The target is a bacterial outer membrane lipoprotein BamD-like domain-containing protein.

Target sequence: MEGYLSKKEFRAFLEMGLARVAFMNKKWADAEQIYTRVVERYPDTSAAPEALYWRAVSHYKATNDHTVLGEVAEEFKQKYQDNIWAEKASVWGH

Starting antibody Fv, with VH and VL each numbered sequentially: VH: EVQLVESGGGLVQPGGSLRLSCAASGFTLSSYYIHWVRQAPGKGLEWVAYIRTSFGRTSYADSVKGRFTISADTSKNTAYLQMNSLRAEDTAVYYCARLRGPSSLYRSFAYWGQGTLVTVSS VL: DIQMTQSPSSLSASVGDRVTITCRASQSIYTYVAWYQQKPGKAPKLLIYSADILYSGVPSRFSGSGSGTDFTLTISSLQPEDFATYYCQQGYSDPLTFGQGTKVEIK

Structure prediction before any mutation:
Amino acid sequence: MEGYLSKKEFRAFLEMGLARVAFMNKKWADAEQIYTRVVERYPDTSAAPEALYWRAVSHYKATNDHTVLGEVAEEFKQKYQDNIWAEKASVWGH
Amino acid sequence: EVQLVESGGGLVQPGGSLRLSCAASGFTLSSYYIHWVRQAPGKGLEWVAYIRTSFGRTSYADSVKGRFTISADTSKNTAYLQMNSLRAEDTAVYYCARLRGPSSLYRSFAYWGQGTLVTVSS
Amino acid sequence: DIQMTQSPSSLSASVGDRVTITCRASQSIYTYVAWYQQKPGKAPKLLIYSADILYSGVPSRFSGSGSGTDFTLTISSLQPEDFATYYCQQGYSDPLTFGQGTKVEIK
């Protein structure tokens, strides 16, 4: 845990850990649900952009719907400008 | 405030045509999936079609494929459902609906219009 | 196509009752389930998405659970405004499909 975190930042961080475990165990739909929870409940935390990124990857892995990636790149332009995860997602938008 | 307003419903004979409109406000229509969902009188909900204009995606239920065409005019922020070769079983309230968010991650309908009634009867 | 089967088709309950509605998918849809409330003459309203996440503005007496094929909507303490028809919907694959509905009536 880096530096001092608010209660919301700390809870989002813990959820990201749980989602990562699910993802690494190839429980794609479970990982997506946890990442979704971070995006929806903690939208103003530093975790939310990262959660949106891995939510998209988890959805793709769960459904084989690759079109989600380009759509999320567009969503990042709306929600999280000037963020490293928006830059990472931008490669999906060509 | 997100709003969807349907119009264009009415009484039409079998084999006839009608065009429904879904006027959107509070968001940029081209950035979202817009769906049509219908409900026959006293029956449940049936998905009909969707469009995602910025990605050129459309999809149709088998029951309407070849007869219905979904389109959008982004300059008017409006989606359309062109219904041709109408049948009695197409009689329903037609809702336009938007997903919670701009991508297929959000496969649930957070915003609905008030609905417009289409009656196909001789 | 993925069939969504709700039960019961209708139920009668009193204010304050705990109400449980179930939905079964014809194949695994993981957690890609939404629940809606609809009152006569009105459009549906989203209650729950992703099986168990409460939509913004929805009272906390509503909850969802399940994964795979079996899903549940629970109203912990029924209120007068909760008498309506409830629908489940799968969002896993096209075509998106709805359950046939469950009408909740006042006893």

All structures and binding effects here are computed predictions, not measurements.

## Design 1

VH serine 104 to glycine comes with VL isoleucine 53 to valine. Ser104, in CDR-H3, hydrogen-bonds to target Glu71; Ile53, in CDR-L2, grazes target Thr36 and Arg37. What does this pair do to predicted affinity?

Prediction: It reduces it sharply, so the starting design remains the parent. No reliable pose emerges. Glycine may loosen the loop, but neither change is isolated.

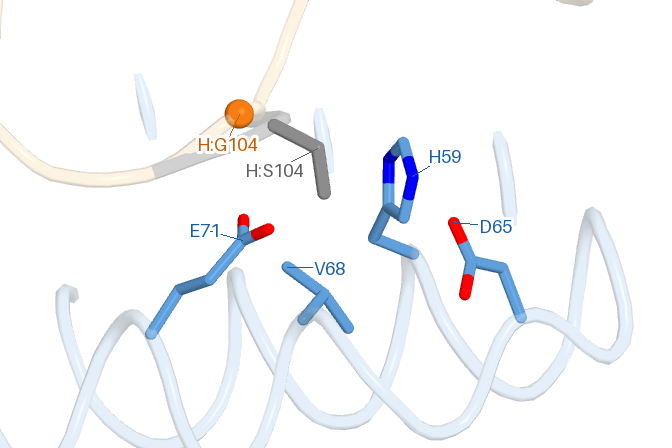
VH serine 104 to glycine near target Asp65 and Glu71, with the old side chain gray, the new orange and target residues blue. Only one of the repeated predictions is pictured each time, with dashes for its possible hydrogen bonds; a bond that most other predictions lack is treated as absent in the text.

## Design 2

VH serine 104 to asparagine joins VH arginine 57 to serine. Ser104 bonds to target Glu71, while Arg57, in CDR-H2, salt-bridges it and hydrogen-bonds to target Thr67. How does this compare with the parent?

Prediction: It falls short. Asn104 keeps only the backbone bond, and Ser57 loses contact. Removing a positive charge beside an acidic helix probably hurts.

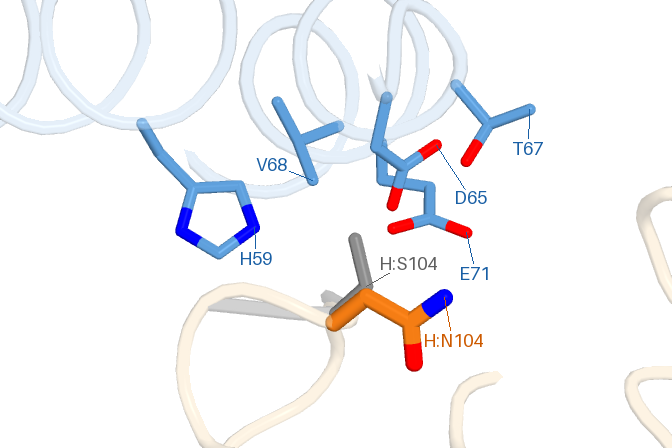
VH serine 104 to asparagine near target Thr67 and Glu71.

## Design 3

Next come VH serine 104 to lysine, beside target Glu71, and VL threonine 31 to histidine. Thr31, in CDR-L1, hydrogen-bonds to target Gln33. Is this a better predicted binder?

Prediction: Yes, and it becomes the parent. Lys104 keeps the backbone bond, salt-bridges target Asp65 and bonds to Thr67. His31 packs against target Ala29 and Gln33 and bonds to Ala29's backbone. Either longer side chain could explain the gain.

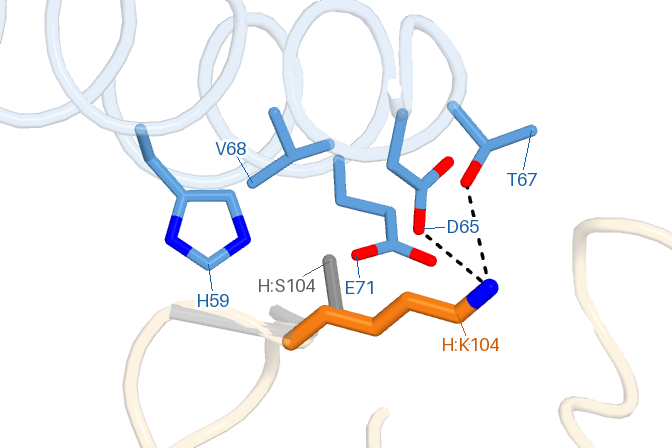
VH serine 104 to lysine near target Asp65, Thr67 and Glu71.

## Design 4

The changes are VH tyrosine 33 to arginine, VH arginine 100 to tyrosine and VL tyrosine 49 to arginine. Tyr33 bonds to and rests against target Glu71. Arg100 salt-bridges target Glu40, which framework Tyr49 brushes. Would skipping this design mean missing a better binder?

Prediction: No, binding declines. Arg33 salt-bridges Glu71, and Arg49 replaces Arg100 as Glu40's partner. Opposite charges alone seem insufficient, and the contacts leave the decline unexplained.

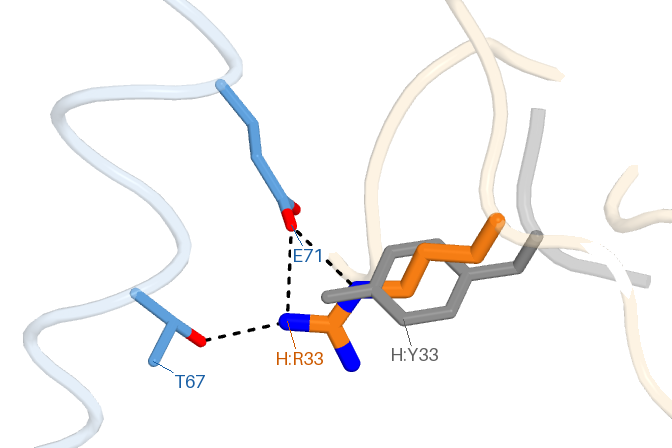
VH tyrosine 33 to arginine near target Thr67 and Glu71.

## Design 5

VL Tyr32, in CDR-L1, bonds to and lies against target Glu32. What does tyrosine 32 to asparagine do to predicted affinity?

Prediction: It raises it, giving a new parent. Asn32 hydrogen-bonds to target Gln33, and VL Tyr30 gains a bond to target Asp30. The smaller side chain may let the loop settle better against this helix.

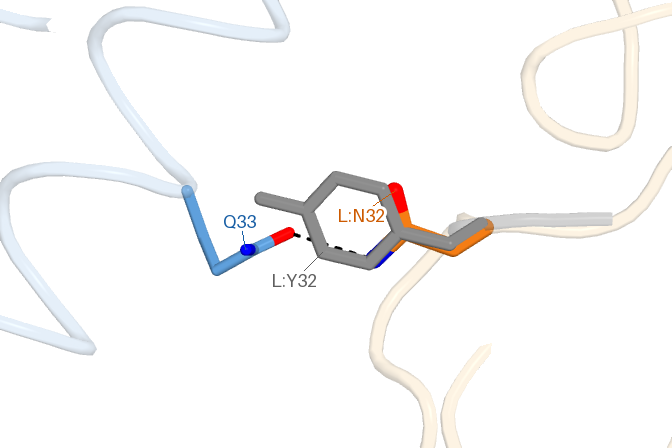
VL tyrosine 32 to asparagine near target Gln33, with the old binder laid onto the new pose.

## Design 6

This design combines VH tyrosine 106 to valine, VH alanine 110 to aspartate and VL proline 95 to threonine. Only Tyr106 has steady contacts, bonding to target Glu75 and Lys79. How does it compare?

Prediction: It matches the parent, which stays. Val106 loses both bonds, and the other two remain uninvolved. A new bond from VH Ser103 to target Glu75 may compensate.

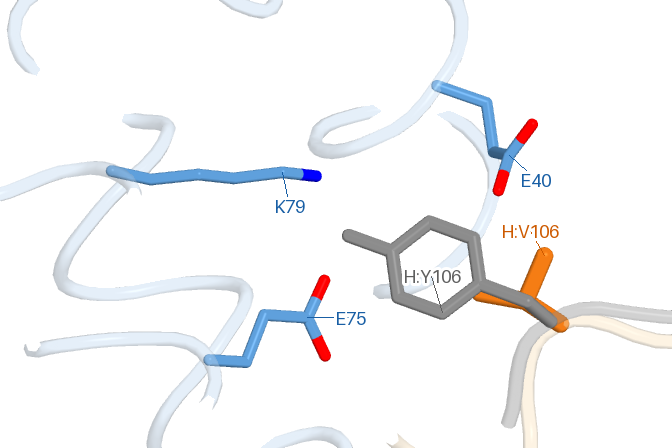
VH tyrosine 106 to valine near target Glu40, Glu75 and Lys79.

## Design 7

VH arginine 57 to phenylalanine accompanies VL tyrosine 30 to serine. Arg57 salt-bridges target Asp65 and Glu71; Tyr30 bonds to target Asp30 and packs against Gln33. Is this a better predicted binder?

Prediction: No, it is poorer. Phe57 rests on target Thr67 but cannot form salt bridges, and Ser30 only skims target Ala29. Either loss could be responsible.

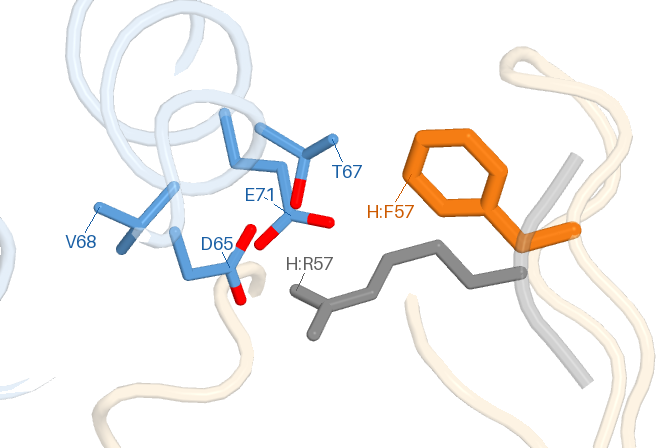
VH arginine 57 to phenylalanine near target Asp65, Thr67 and Glu71.

## Design 8

VL isoleucine 53 to valine is paired with VL serine 93 to glycine. Ile53 lies against target Glu40 and Arg41; Ser93 has no lasting contact. Would skipping this mean missing a better binder?

Prediction: No, it binds about the same and is set aside. Val53 still meets Arg41. This tolerance suggests that VH Gly104 caused the decline in design 1.

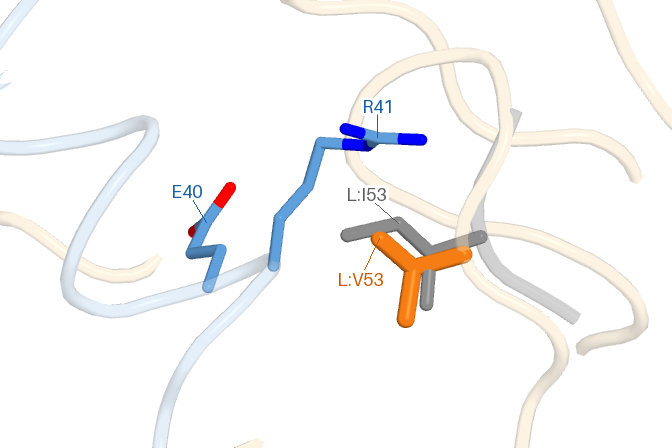
VL isoleucine 53 to valine near target Glu40 and Arg41.

## Design 9

VH proline 102 to threonine joins VL serine 93 to glycine. Pro102, in CDR-H3, rests on target Glu75, while Ser93 lacks a partner. What happens to predicted affinity?

Prediction: It holds steady, and the parent stays. Thr102 trades that packing for a hydrogen bond to target Glu71's backbone, apparently an even exchange.

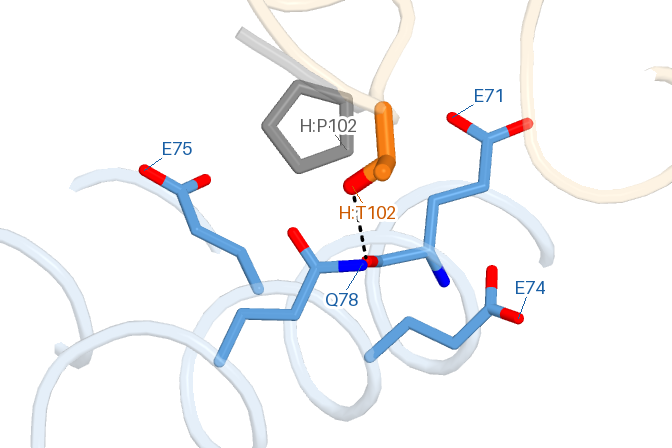
VH proline 102 to threonine near target Glu71 and Glu75.

## Design 10

How does VH proline 102 to threonine alone, again beside target Glu75, compare with the parent?

Prediction: It matches closely and is not kept. The same bond forms, so VL Gly93 was probably masking nothing.

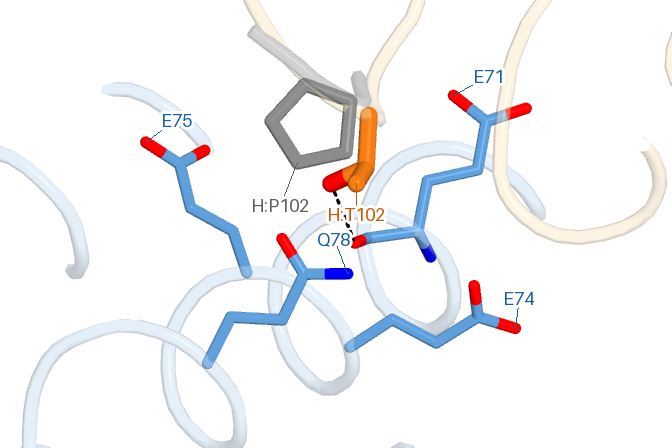
VH proline 102 to threonine near target Glu71, Glu74 and Glu75.

## Design 11

VH Ser54, in CDR-H2, just reaches target Glu74. Does serine 54 to lysine make a better predicted binder?

Prediction: No, it is on par, and the parent stays. Lys54 salt-bridges Glu74, but the cost of shedding water and fixing a flexible side chain may cancel the benefit.

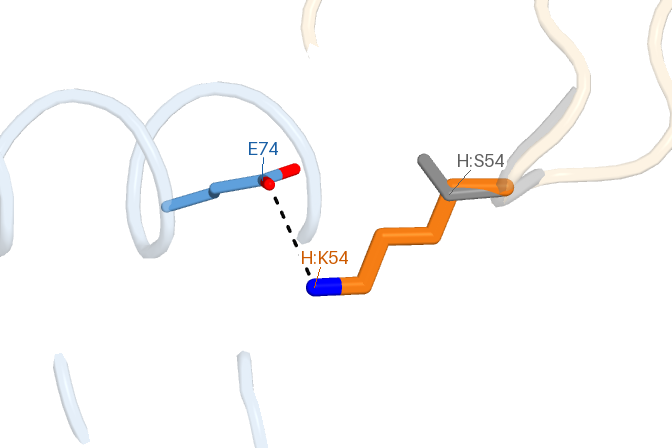
VH serine 54 to lysine near target Glu74.

## Design 12

VH tyrosine 33 to isoleucine comes with VL tyrosine 92 to histidine. Tyr33, in CDR-H1, bonds to target Glu71; Tyr92, in CDR-L3, leans on target Gln33. Would skipping this mean missing a better binder?

Prediction: No, binding declines. Both replacements only graze those partners. With design 4, this hints that Glu71 prefers tyrosine's ring and hydroxyl, though neither design isolates that position.

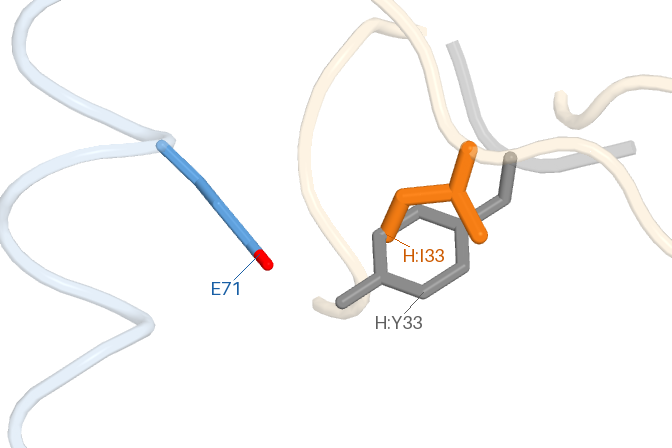
VH tyrosine 33 to isoleucine near target Glu71.

## Design 13

VL Pro95, in CDR-L3, makes no steady target contact. What does proline 95 to threonine do to predicted affinity?

Prediction: It leaves it alone, and the parent stays. Thr95 finds no partner either, which likely explains the tolerance.

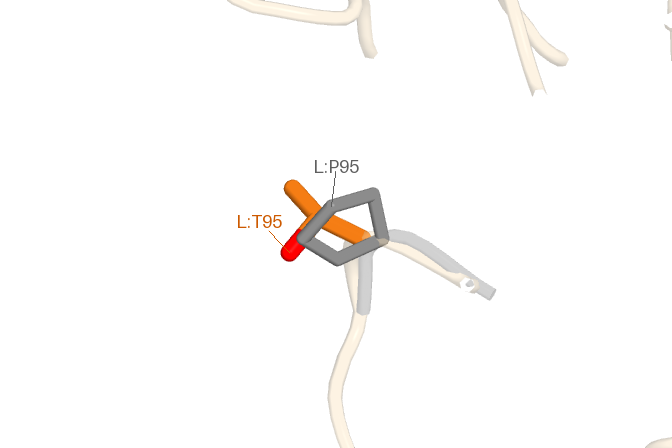
VL proline 95 to threonine, with no target residue close enough to draw.

## Design 14

The changes are VH proline 102 to threonine, VH serine 103 to aspartate and VL leucine 96 to tyrosine. Pro102 rests on target Glu75 and Ser103 on Glu71; Leu96 lacks steady contact. How does this compare?

Prediction: It outperforms the parent and replaces it. Asp103 salt-bridges target Arg55 and packs against Glu71 and Val72. Thr102 bonds to Glu75 and to Glu71's backbone, while Tyr96 stays off the target. Since Thr102 alone is neutral, the gain probably needs one or both companions.

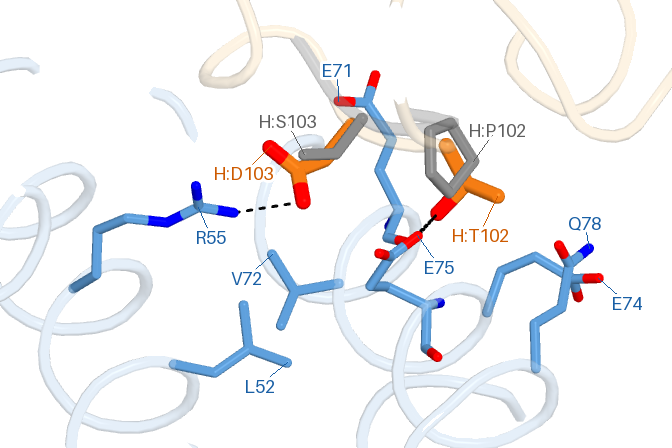
VH proline 102 to threonine and serine 103 to aspartate near target Arg55, Glu71 and Glu75.

## Design 15

VL Tyr30 bonds to target Asp30 and packs against Asp30 and Gln33. Does tyrosine 30 to threonine give a better predicted binder?

Prediction: No, a much poorer one. Thr30 loses contact, and neighboring VL His31 and Asn32 let go of target Arg37 and Gln33. Consistent with design 7, a small side chain seems unable to anchor this loop.

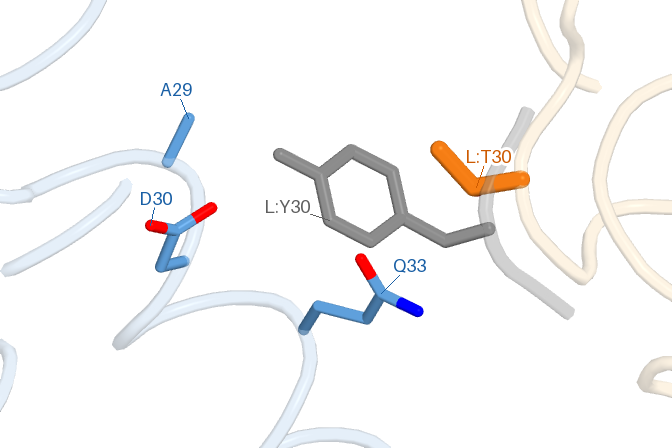
VL tyrosine 30 to threonine near target Ala29, Asp30 and Gln33.

## Design 16

VH aspartate 103 to glutamine accompanies VL tyrosine 49 to histidine. Asp103 salt-bridges target Arg55, and Tyr49 rests on target Glu40. Would skipping this mean missing a better binder?

Prediction: No, it binds about the same, and the parent stays. Gln103 hydrogen-bonds to target Arg55 and Glu75, while His49 only brushes Glu40. A neutral polar group can apparently substitute for the charge.

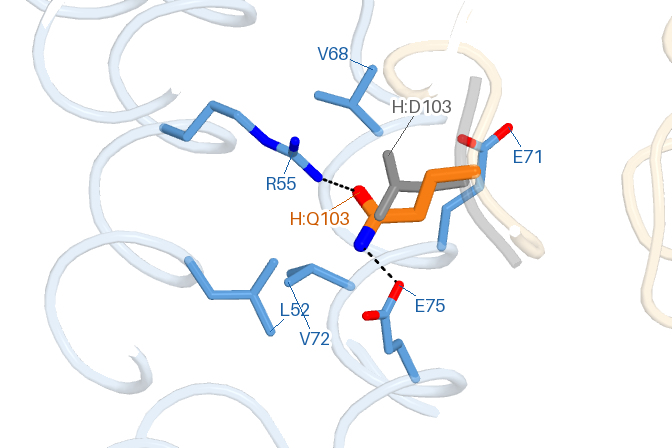
VH aspartate 103 to glutamine near target Arg55 and Glu75.

## Design 17

The changes are VH tyrosine 106 to proline, VL histidine 31 to phenylalanine and VL tyrosine 92 to proline. Tyr106 bonds to target Glu75, His31 lies against target Arg37, and Tyr92 grazes target Gln33. What happens to predicted affinity?

Prediction: It falls sharply, with no trustworthy pose. The prolines may distort both CDR3 loops, but no single change can be blamed.

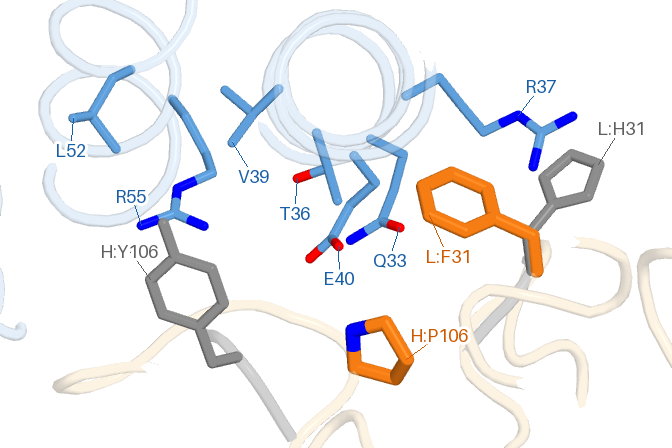
VH tyrosine 106 to proline and VL histidine 31 to phenylalanine near target Gln33, Arg37 and Arg55, with the variant laid onto the earlier design's pose.

## What the predictions favor

Design 14 is the best overall, with a confidently modelled interface and far better predicted binding than the start. It carries VH Thr102, Asp103 and Lys104 with VL His31, Asn32 and Tyr96.

Its sequence: VH: EVQLVESGGGLVQPGGSLRLSCAASGFTLSSYYIHWVRQAPGKGLEWVAYIRTSFGRTSYADSVKGRFTISADTSKNTAYLQMNSLRAEDTAVYYCARLRGTDKLYRSFAYWGQGTLVTVSS VL: DIQMTQSPSSLSASVGDRVTITCRASQSIYHNVAWYQQKPGKAPKLLIYSADILYSGVPSRFSGSGSGTDFTLTISSLQPEDFATYYCQQGYSDPYTFGQGTKVEIK

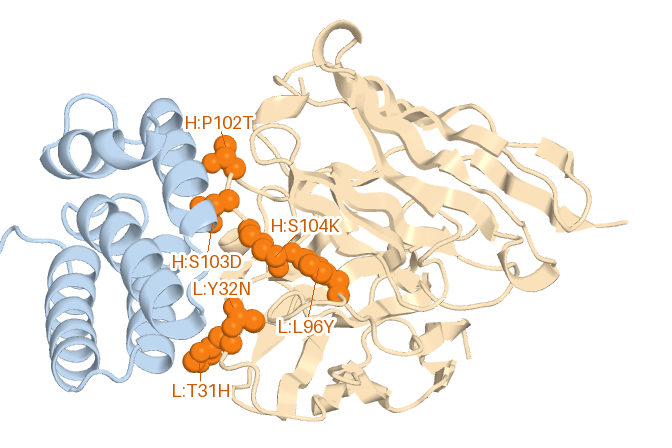
The final complex, target pale blue and binder pale orange, with side chains that differ from the start as orange spheres.

The predictions favor a binder that holds two helical patches. Around target Glu71 and Glu75, they favor tyrosine at VH 33, arginine at VH 57 and hydrogen-bonding residues in CDR-H3: threonine at 102, aspartate or glutamine at 103 facing target Arg55, and lysine at 104. VH Leu105 adds hydrophobic packing, and VH Arg100 pairs with target Glu40. Much of this support comes from combined changes or modelled contacts alone.

Around target Asp30, Gln33 and Arg37, the evidence is clearest for a large tyrosine at VL 30 and a compact, polar asparagine at VL 32, with His31 between them.

The predictions argue against shrinking VL Tyr30 and, less directly, against replacing VH Tyr33 or Arg57, putting glycine at VH 104, or introducing prolines at VH 106 and VL 92. An extra salt bridge does not by itself ensure better predicted binding.